Engineer: The target is a gamma-glutamylcyclotransferase family protein from Gloeobacter: MLFFWHAVDYLFVYGTLRRGEGNHPLLTGRTTFAGPASCHGFLYTVEDRYPVLRLDKSGPAVVGELYCPIDAARSQLFANLDRLEGVDEGLYQPEVLEQSSGSWLVYTAGPALVAYCQPENRIVGEDWCRYRIERSRLGQD

The starting design is an 87-residue minibinder: MEELQRELEEKFAELKRASEKYFEVRRRFNEVRQRLEEGGEGDEELREELEELREQMKKMRAQMSADFRNYMAVLFIYKLLQALQDQ

Predicted structure:
Amino acid sequence: MLFFWHAVDYLFVYGTLRRGEGNHPLLTGRTTFAGPASCHGFLYTVEDRYPVLRLDKSGPAVVGELYCPIDAARSQLFANLDRLEGVDEGLYQPEVLEQSSGSWLVYTAGPALVAYCQPENRIVGEDWCRYRIERSRLGQD
Amino acid sequence: MEELQRELEEKFAELKRASEKYFEVRRRFNEVRQRLEEGGEGDEELREELEELREQMKKMRAQMSADFRNYMAVLFIYKLLQALQDQ
Repeated sequence: MLFFWHAVDYLFVYGTLRRGEGNHPLLTGRTTFAGPASCHGFLYTVEDRYPVLRLDKSGPAVVGELYCPIDAARSQLFANLDRLEGVDEGLYQPEVLEQSSGSWLVYTAGPALVAYCQPENRIVGEDWCRYRIERSRLGQD
Repeated sequence: MEELQRELEEKFAELKRASEKYFEVRRRFNEVRQRLEEGGEGDEELREELEELREQMKKMRAQMSADFRNYMAVLFIYKLLQALQDQ
């Protein structure tokens, strides 16, 4: 089935799909980088393995990146992304943000991950890559 | 359980119909946009149609997002109940 979020103008990524992160290769050859970007919300760690986002217009800026899907790769890209994000299992859920630049697909907390969206799991500064590097440095000490 | 399963099937069928309508509206939007880019000079009716279609698609995306979220919430509960019954 073709889903409406597969037709978005941009993919906004804030976690393991960012440049230098483990899942970024899913975007290689299937998107073009459109620049650094942000949205408003709160970012939470899931056992320090990956982040989860809750959108909130009154929240701080969440650090991320925009990617433009290559039309020929769109079907495969979104099938891979929905599977990675566990959409059918309720882990992450697709949301479409209406921005001046166009529609942005963002994967946010689904029913299975919402329990992690608690103050003790918050990534202050809403930057997963910075948080991960800082945690790695502390573990070396 | 049978009533919940029927509800899920109905919600999914509604999502499918809404998606088909959305892509039909999107096709018209792209046609109007292309005509304007190909020199639709002085065609204020096409510009108005383009804006109306843009707003329609935004509303349809919002409604489908809400419907999908609701469908997934119900499905998640259904699967949890199945897991408890299998215990």

Where do they meet?

Analyst: Binder helix 1 lies against the target's hydrophobic N-terminus, from M1 to A7. Helix 2 touches that segment too and extends over a more polar surface, including target D88, Q93, E95 and E98, to P111 and A112. All structures and outcomes here are computed, with rankings drawn from predicted interfaces rather than measurements.

Engineer: What does Y22A do on binder helix 1?

Analyst: The tyrosine rests against target F4, and this candidate ranks worse than the start. Alanine hardly reaches F4, so the likely cost is lost packing between the rings.

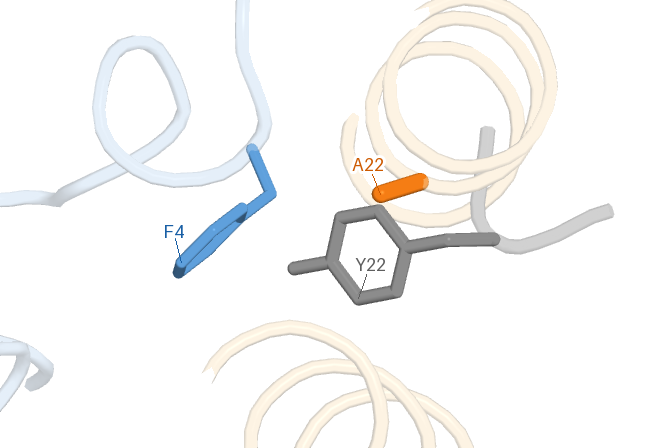
Y22A beside target F4, with the old side chain gray, the new one orange and target residues blue. These views use one predicted model apiece and draw its polar contacts as dashes; the text counts only contacts that most of the models share.

Engineer: And S65N, on helix 2?

Analyst: Serine only grazes target F4. The candidate outperforms the start in silico and becomes the running best. Asparagine packs against target F4 and E95 and hydrogen-bonds to the V96 backbone, suggesting that its extra length brings a polar group within reach of the strand.

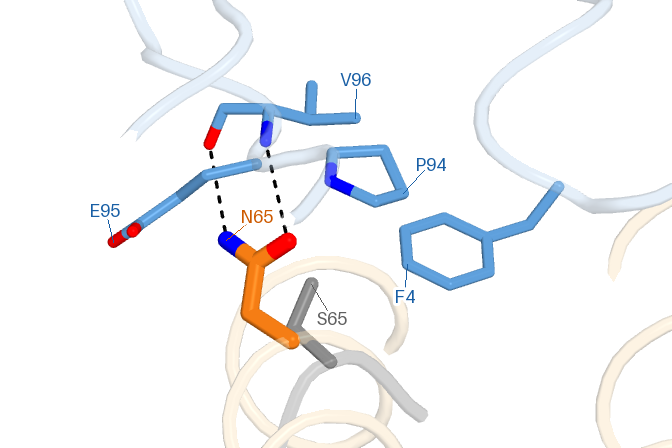
S65N with target F4, P94, E95 and V96.

Engineer: With N65 in place, how does Y22D fare?

Analyst: It replaces the ring lying on target F4 and ranks far worse. Aspartate finds no stable contact, and binder F23 loses target F3 and F4. A short, charged side chain probably suits this hydrophobic patch poorly.

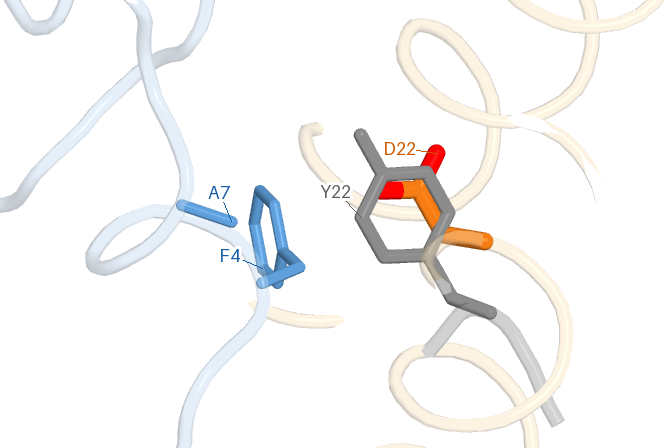
Y22D with target F4 and A7.

Engineer: What about Y22R?

Analyst: The same contact with target F4 is at stake, and the candidate underperforms heavily in silico. No reliable binding pose emerges, so contacts cannot explain it, but all three replacements point to a preference for the aromatic ring.

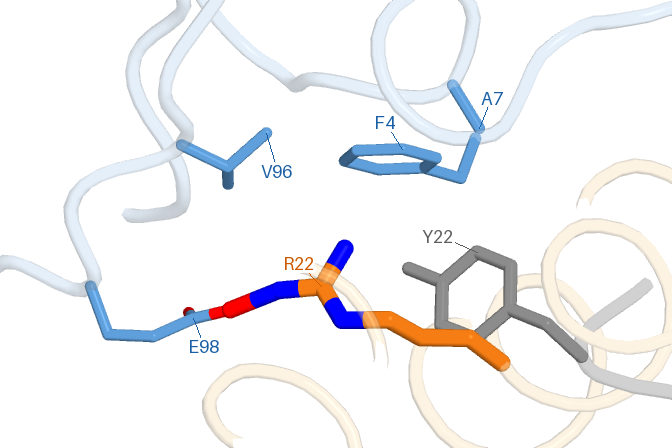
Y22R with target F4, A7, V96 and E98.

Engineer: What happens with R61N on helix 2?

Analyst: Arginine lies against target V96 and forms a salt bridge with E98. The mutation ranks worse. Asparagine still touches V96 and hydrogen-bonds to E98, but a neutral amide seems an incomplete substitute for the charge pair.

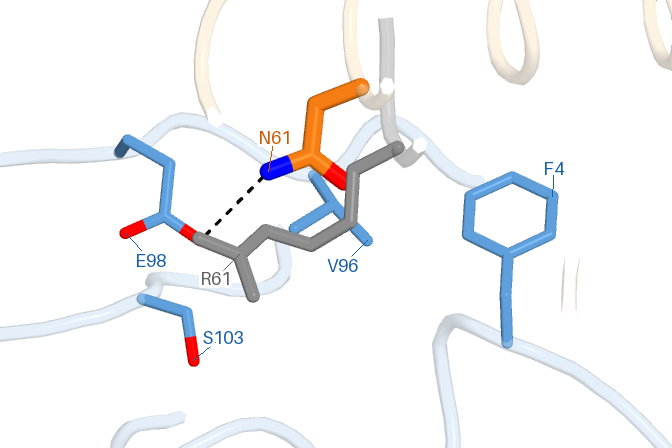
R61N with target F4, V96, E98 and S103.

Engineer: And the same swap further along, R69N?

Analyst: This arginine touches target Q93, pairs with E95 and hydrogen-bonds to T108. The candidate ranks far worse than the running best. Its placement is too uncertain to read, though asparagine plausibly lacks the reach and charge for that network.

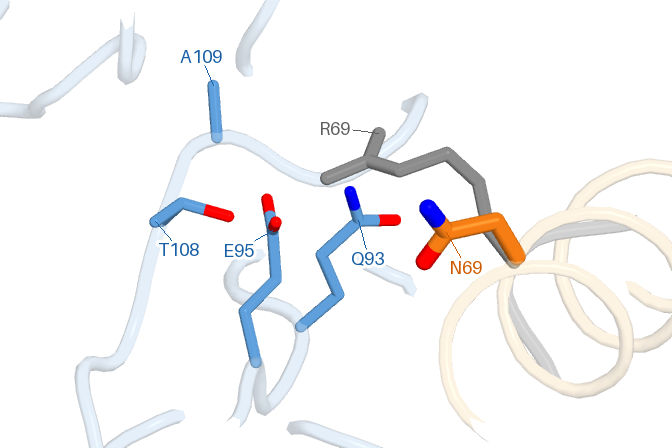
R69N with target Q93, E95, T108 and A109.

Engineer: How does F23H do on helix 1?

Analyst: Phenylalanine nestles among target L2, F3, F4 and A7. In silico, the mutation underperforms by a wide margin. Histidine retains only L2, probably because its smaller, more polar ring fits the nonpolar cluster badly.

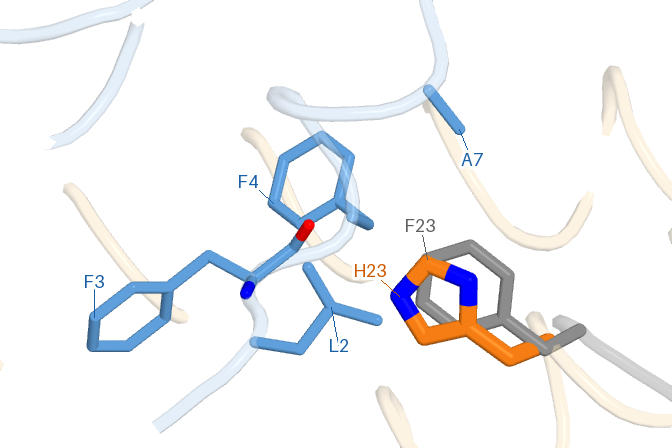
F23H with target L2, F3, F4 and A7.

Engineer: Suppose F23M comes together with M64L on helix 2?

Analyst: Binder F23 covers that same cluster, while M64 touches target F4. The pair ranks far worse. Both replacements keep those partners, and binder R26 gains a hydrogen bond to the target A7 backbone, so the contacts don't explain the drop. Shape may matter, but neither mutation can be blamed alone.

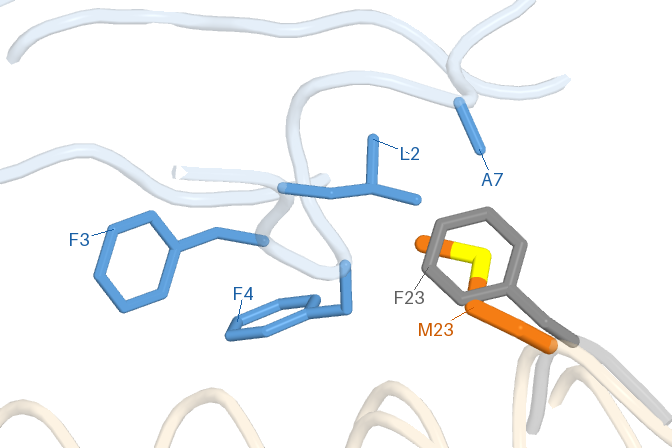
F23M with target L2, F3, F4 and A7.

Engineer: What about F76Y with K79R, toward the end of helix 2?

Analyst: Binder F76 sits on target P111 and A112, and K79 hydrogen-bonds to the target D88 backbone. Together the mutations rank better, and both join N65 in the running best. Their partners are unchanged, leaving the gain unexplained, although the hydroxyl and guanidinium groups offer more ways to make polar interactions.

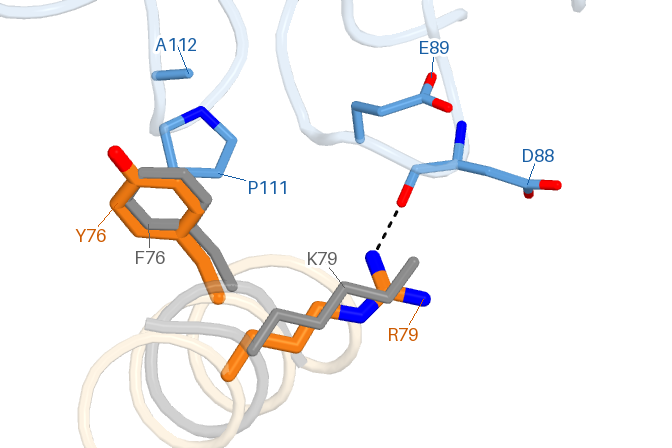
F76Y and K79R with target D88, E89, P111 and A112.

Engineer: From that design, what does R61F do?

Analyst: It replaces the arginine touching target V96 and paired with E98, and it underperforms severely in silico. The prediction settles on no dependable pose. Phenylalanine cannot form a salt bridge, which is one possible cause.

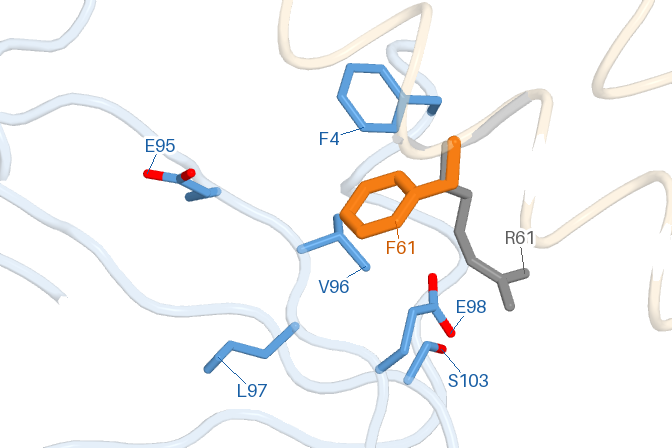
R61F laid onto the earlier design's pose, with target F4, E95, V96, L97, E98 and S103.

Engineer: And R26F, on helix 1?

Analyst: That arginine leans on target A7. The ranking is essentially unchanged, so R26 stays. Phenylalanine also touches A7, which suggests that this contact needs some bulk but no particular charge.

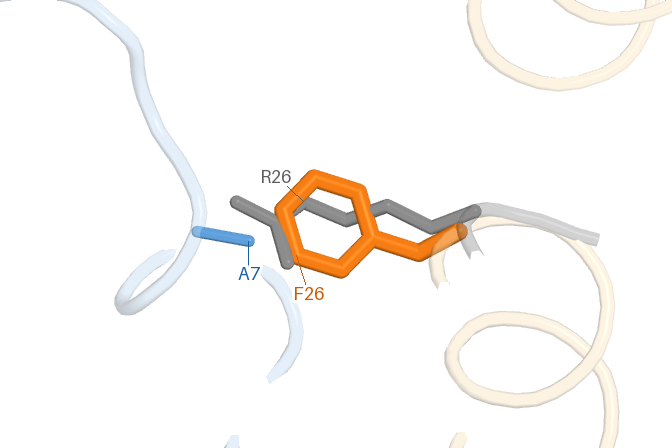
R26F beside target A7.

Engineer: How does S19N fare on the same helix?

Analyst: Serine hydrogen-bonds to the backbone of target L2. This candidate outperforms the running best in silico and takes its place. Asparagine bonds to the backbones of both L2 and F4 and packs against target M1 and F3, although binder F12 loses target M1 and binder N65 loses target F4. An amide can donate and accept hydrogen bonds, and bridging two backbone sites probably steadies the target's N-terminus.

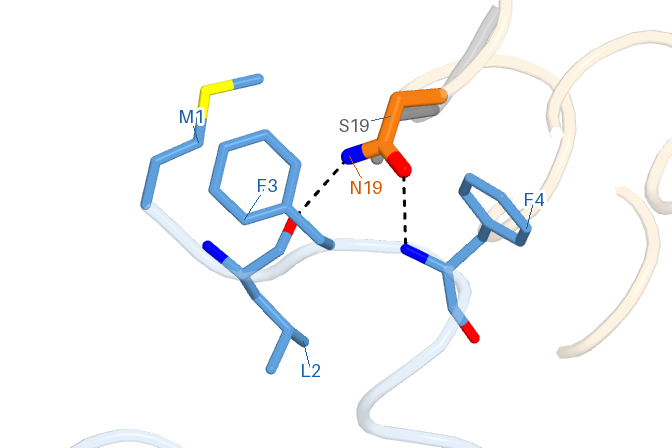
S19N with target M1, L2, F3 and F4.

Engineer: What if K58M is combined with the reversal R79K?

Analyst: On helix 2, K58 touches target E98 and R79 bonds to the target D88 backbone. The candidate ranks about level and is not carried forward. Both contacts survive. That hints that Y76 mattered more in the earlier pair, but the accompanying K58M prevents a clean assignment.

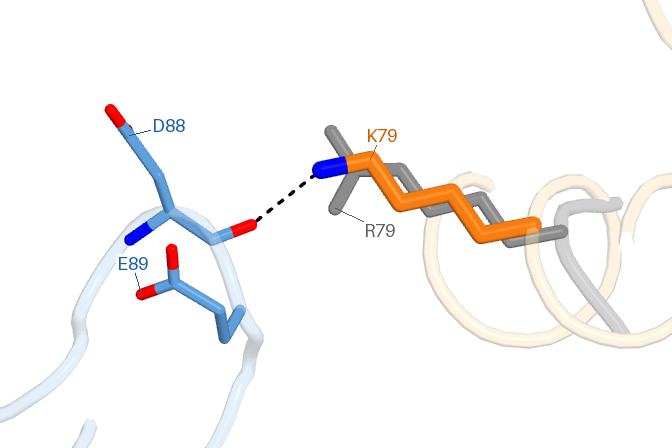
R79K with target D88 and E89.

Engineer: What does F68Y do in the middle of that helix's binding face?

Analyst: The ring contacts target W5, V87, Q93 and P94. There is no clear change in rank, and F68 remains. Tyrosine meets the same residues, so the site apparently accommodates a hydroxyl without rewarding it.

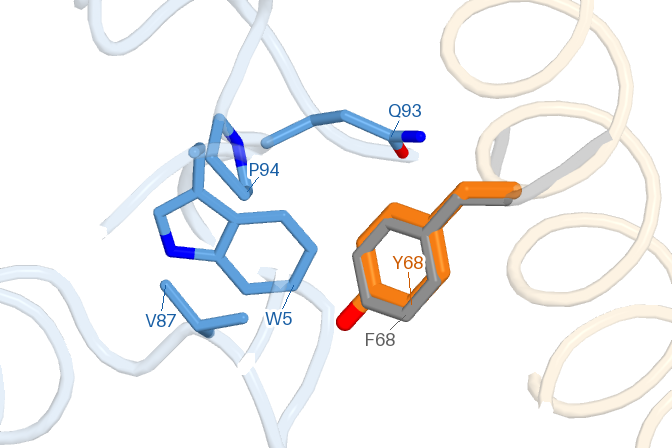
F68Y with target W5, V87, Q93 and P94.

Engineer: And M72G, one turn along?

Analyst: Methionine lies against target D88 and Q93. The candidate roughly ties with the running best, which keeps M72. Glycine only brushes target Q93 and P111, while binder F68 trades target V87, Q93 and P94 for F3 and F4. That rearrangement may offset the missing side chain.

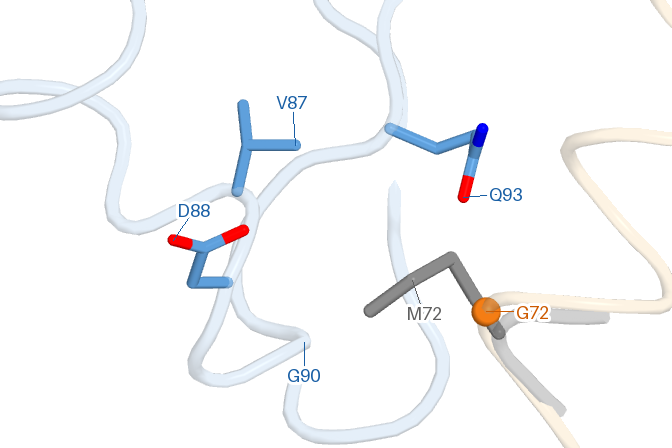
M72G with target V87, D88, G90 and Q93.

Engineer: What comes of N65K?

Analyst: Asparagine packs against target E95 and bonds to the V96 backbone. Lysine ranks far worse. It keeps both contacts and even adds a salt bridge to E95, but binder R69 loses its hydrogen bonds to target T108 and A109, and binder R61 leaves target V96. Placing another positive charge between those arginines may disturb both.

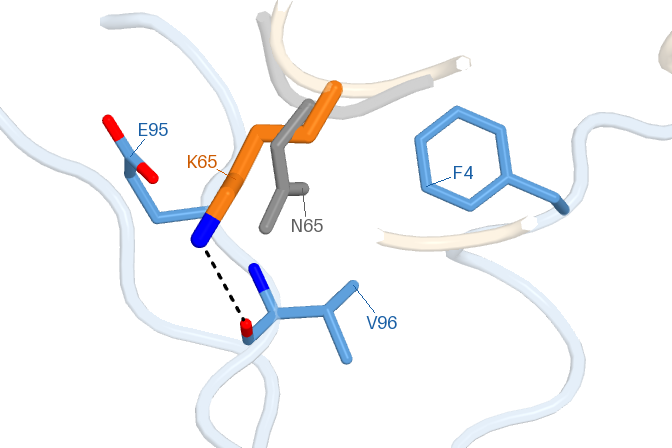
N65K with target F4, E95 and V96.

Engineer: How about N19I together with N65F?

Analyst: Binder N19 touches target M1 and F3 and bonds to the L2 and F4 backbones, while binder N65 engages target E95 and V96. The combination underperforms sharply in silico. Isoleucine touches just target F4, whereas phenylalanine spreads across F4, V8, P94, E95, V96 and L105. Both asparagines' backbone bonds vanish, and binder Y22 and F23 lose some of their original packing. The new hydrophobic contact seemingly cannot compensate, though neither mutation is isolated.

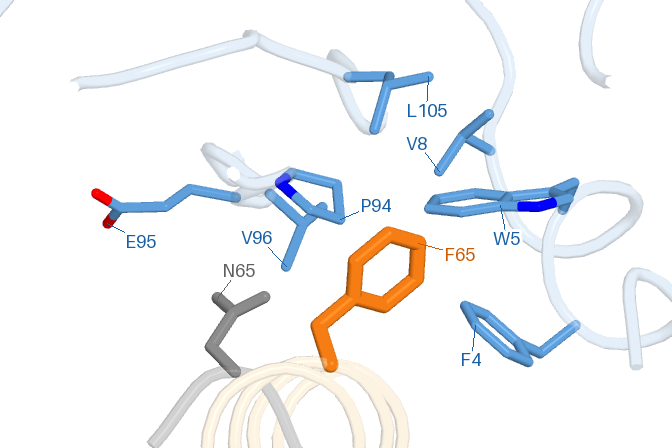
N65F with target F4, W5, V8, P94, E95, V96 and L105.

Engineer: And R61F, now that the running best carries N19?

Analyst: Here arginine contacts target F4 and V96 and pairs with E98. The candidate ranks worse. Phenylalanine lies against target V96, E98 and S103 without the salt bridge, and binder R69 loses its bonds to target T108 and A109. As with R61N, the charge pair appears to matter.

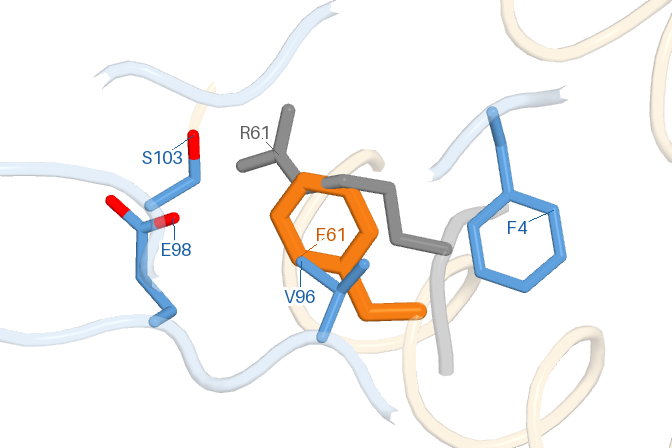
R61F with target F4, V96, E98 and S103.

Engineer: Which design comes out best overall?

Analyst: The one carrying S19N, S65N, F76Y and K79R, which ranks far better than the start and has a confidently predicted interface: MEELQRELEEKFAELKRANEKYFEVRRRFNEVRQRLEEGGEGDEELREELEELREQMKKMRAQMNADFRNYMAVLYIYRLLQALQDQ

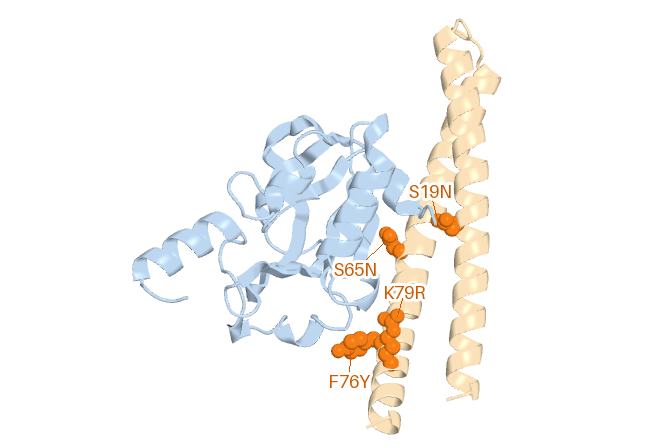
The final complex, with the target pale blue, the binder pale orange and side chains that differ from the start as orange spheres.

Engineer: So what does this target want from a binder?

Analyst: The predictions favor aromatic residues at binder positions 22 and 23, tyrosine and phenylalanine, against the hydrophobic patch around target F4. They favor asparagines at 19 and 65 to hydrogen-bond with the target backbone, and arginines at 61 and 69 to pair with target E98 and E95. Binder Y76 and R79 are favored as a pair, while positions 26, 58, 68 and 72 tolerate the particular mutations tried.

They disfavor small or charged residues at 22, histidine at 23, F23M combined with M64L, and neutral replacements at 61 or 69. Lysine at 65 and hydrophobic replacement of both asparagines also fare poorly, suggesting that an added contact is worth little if it disrupts the interactions around it.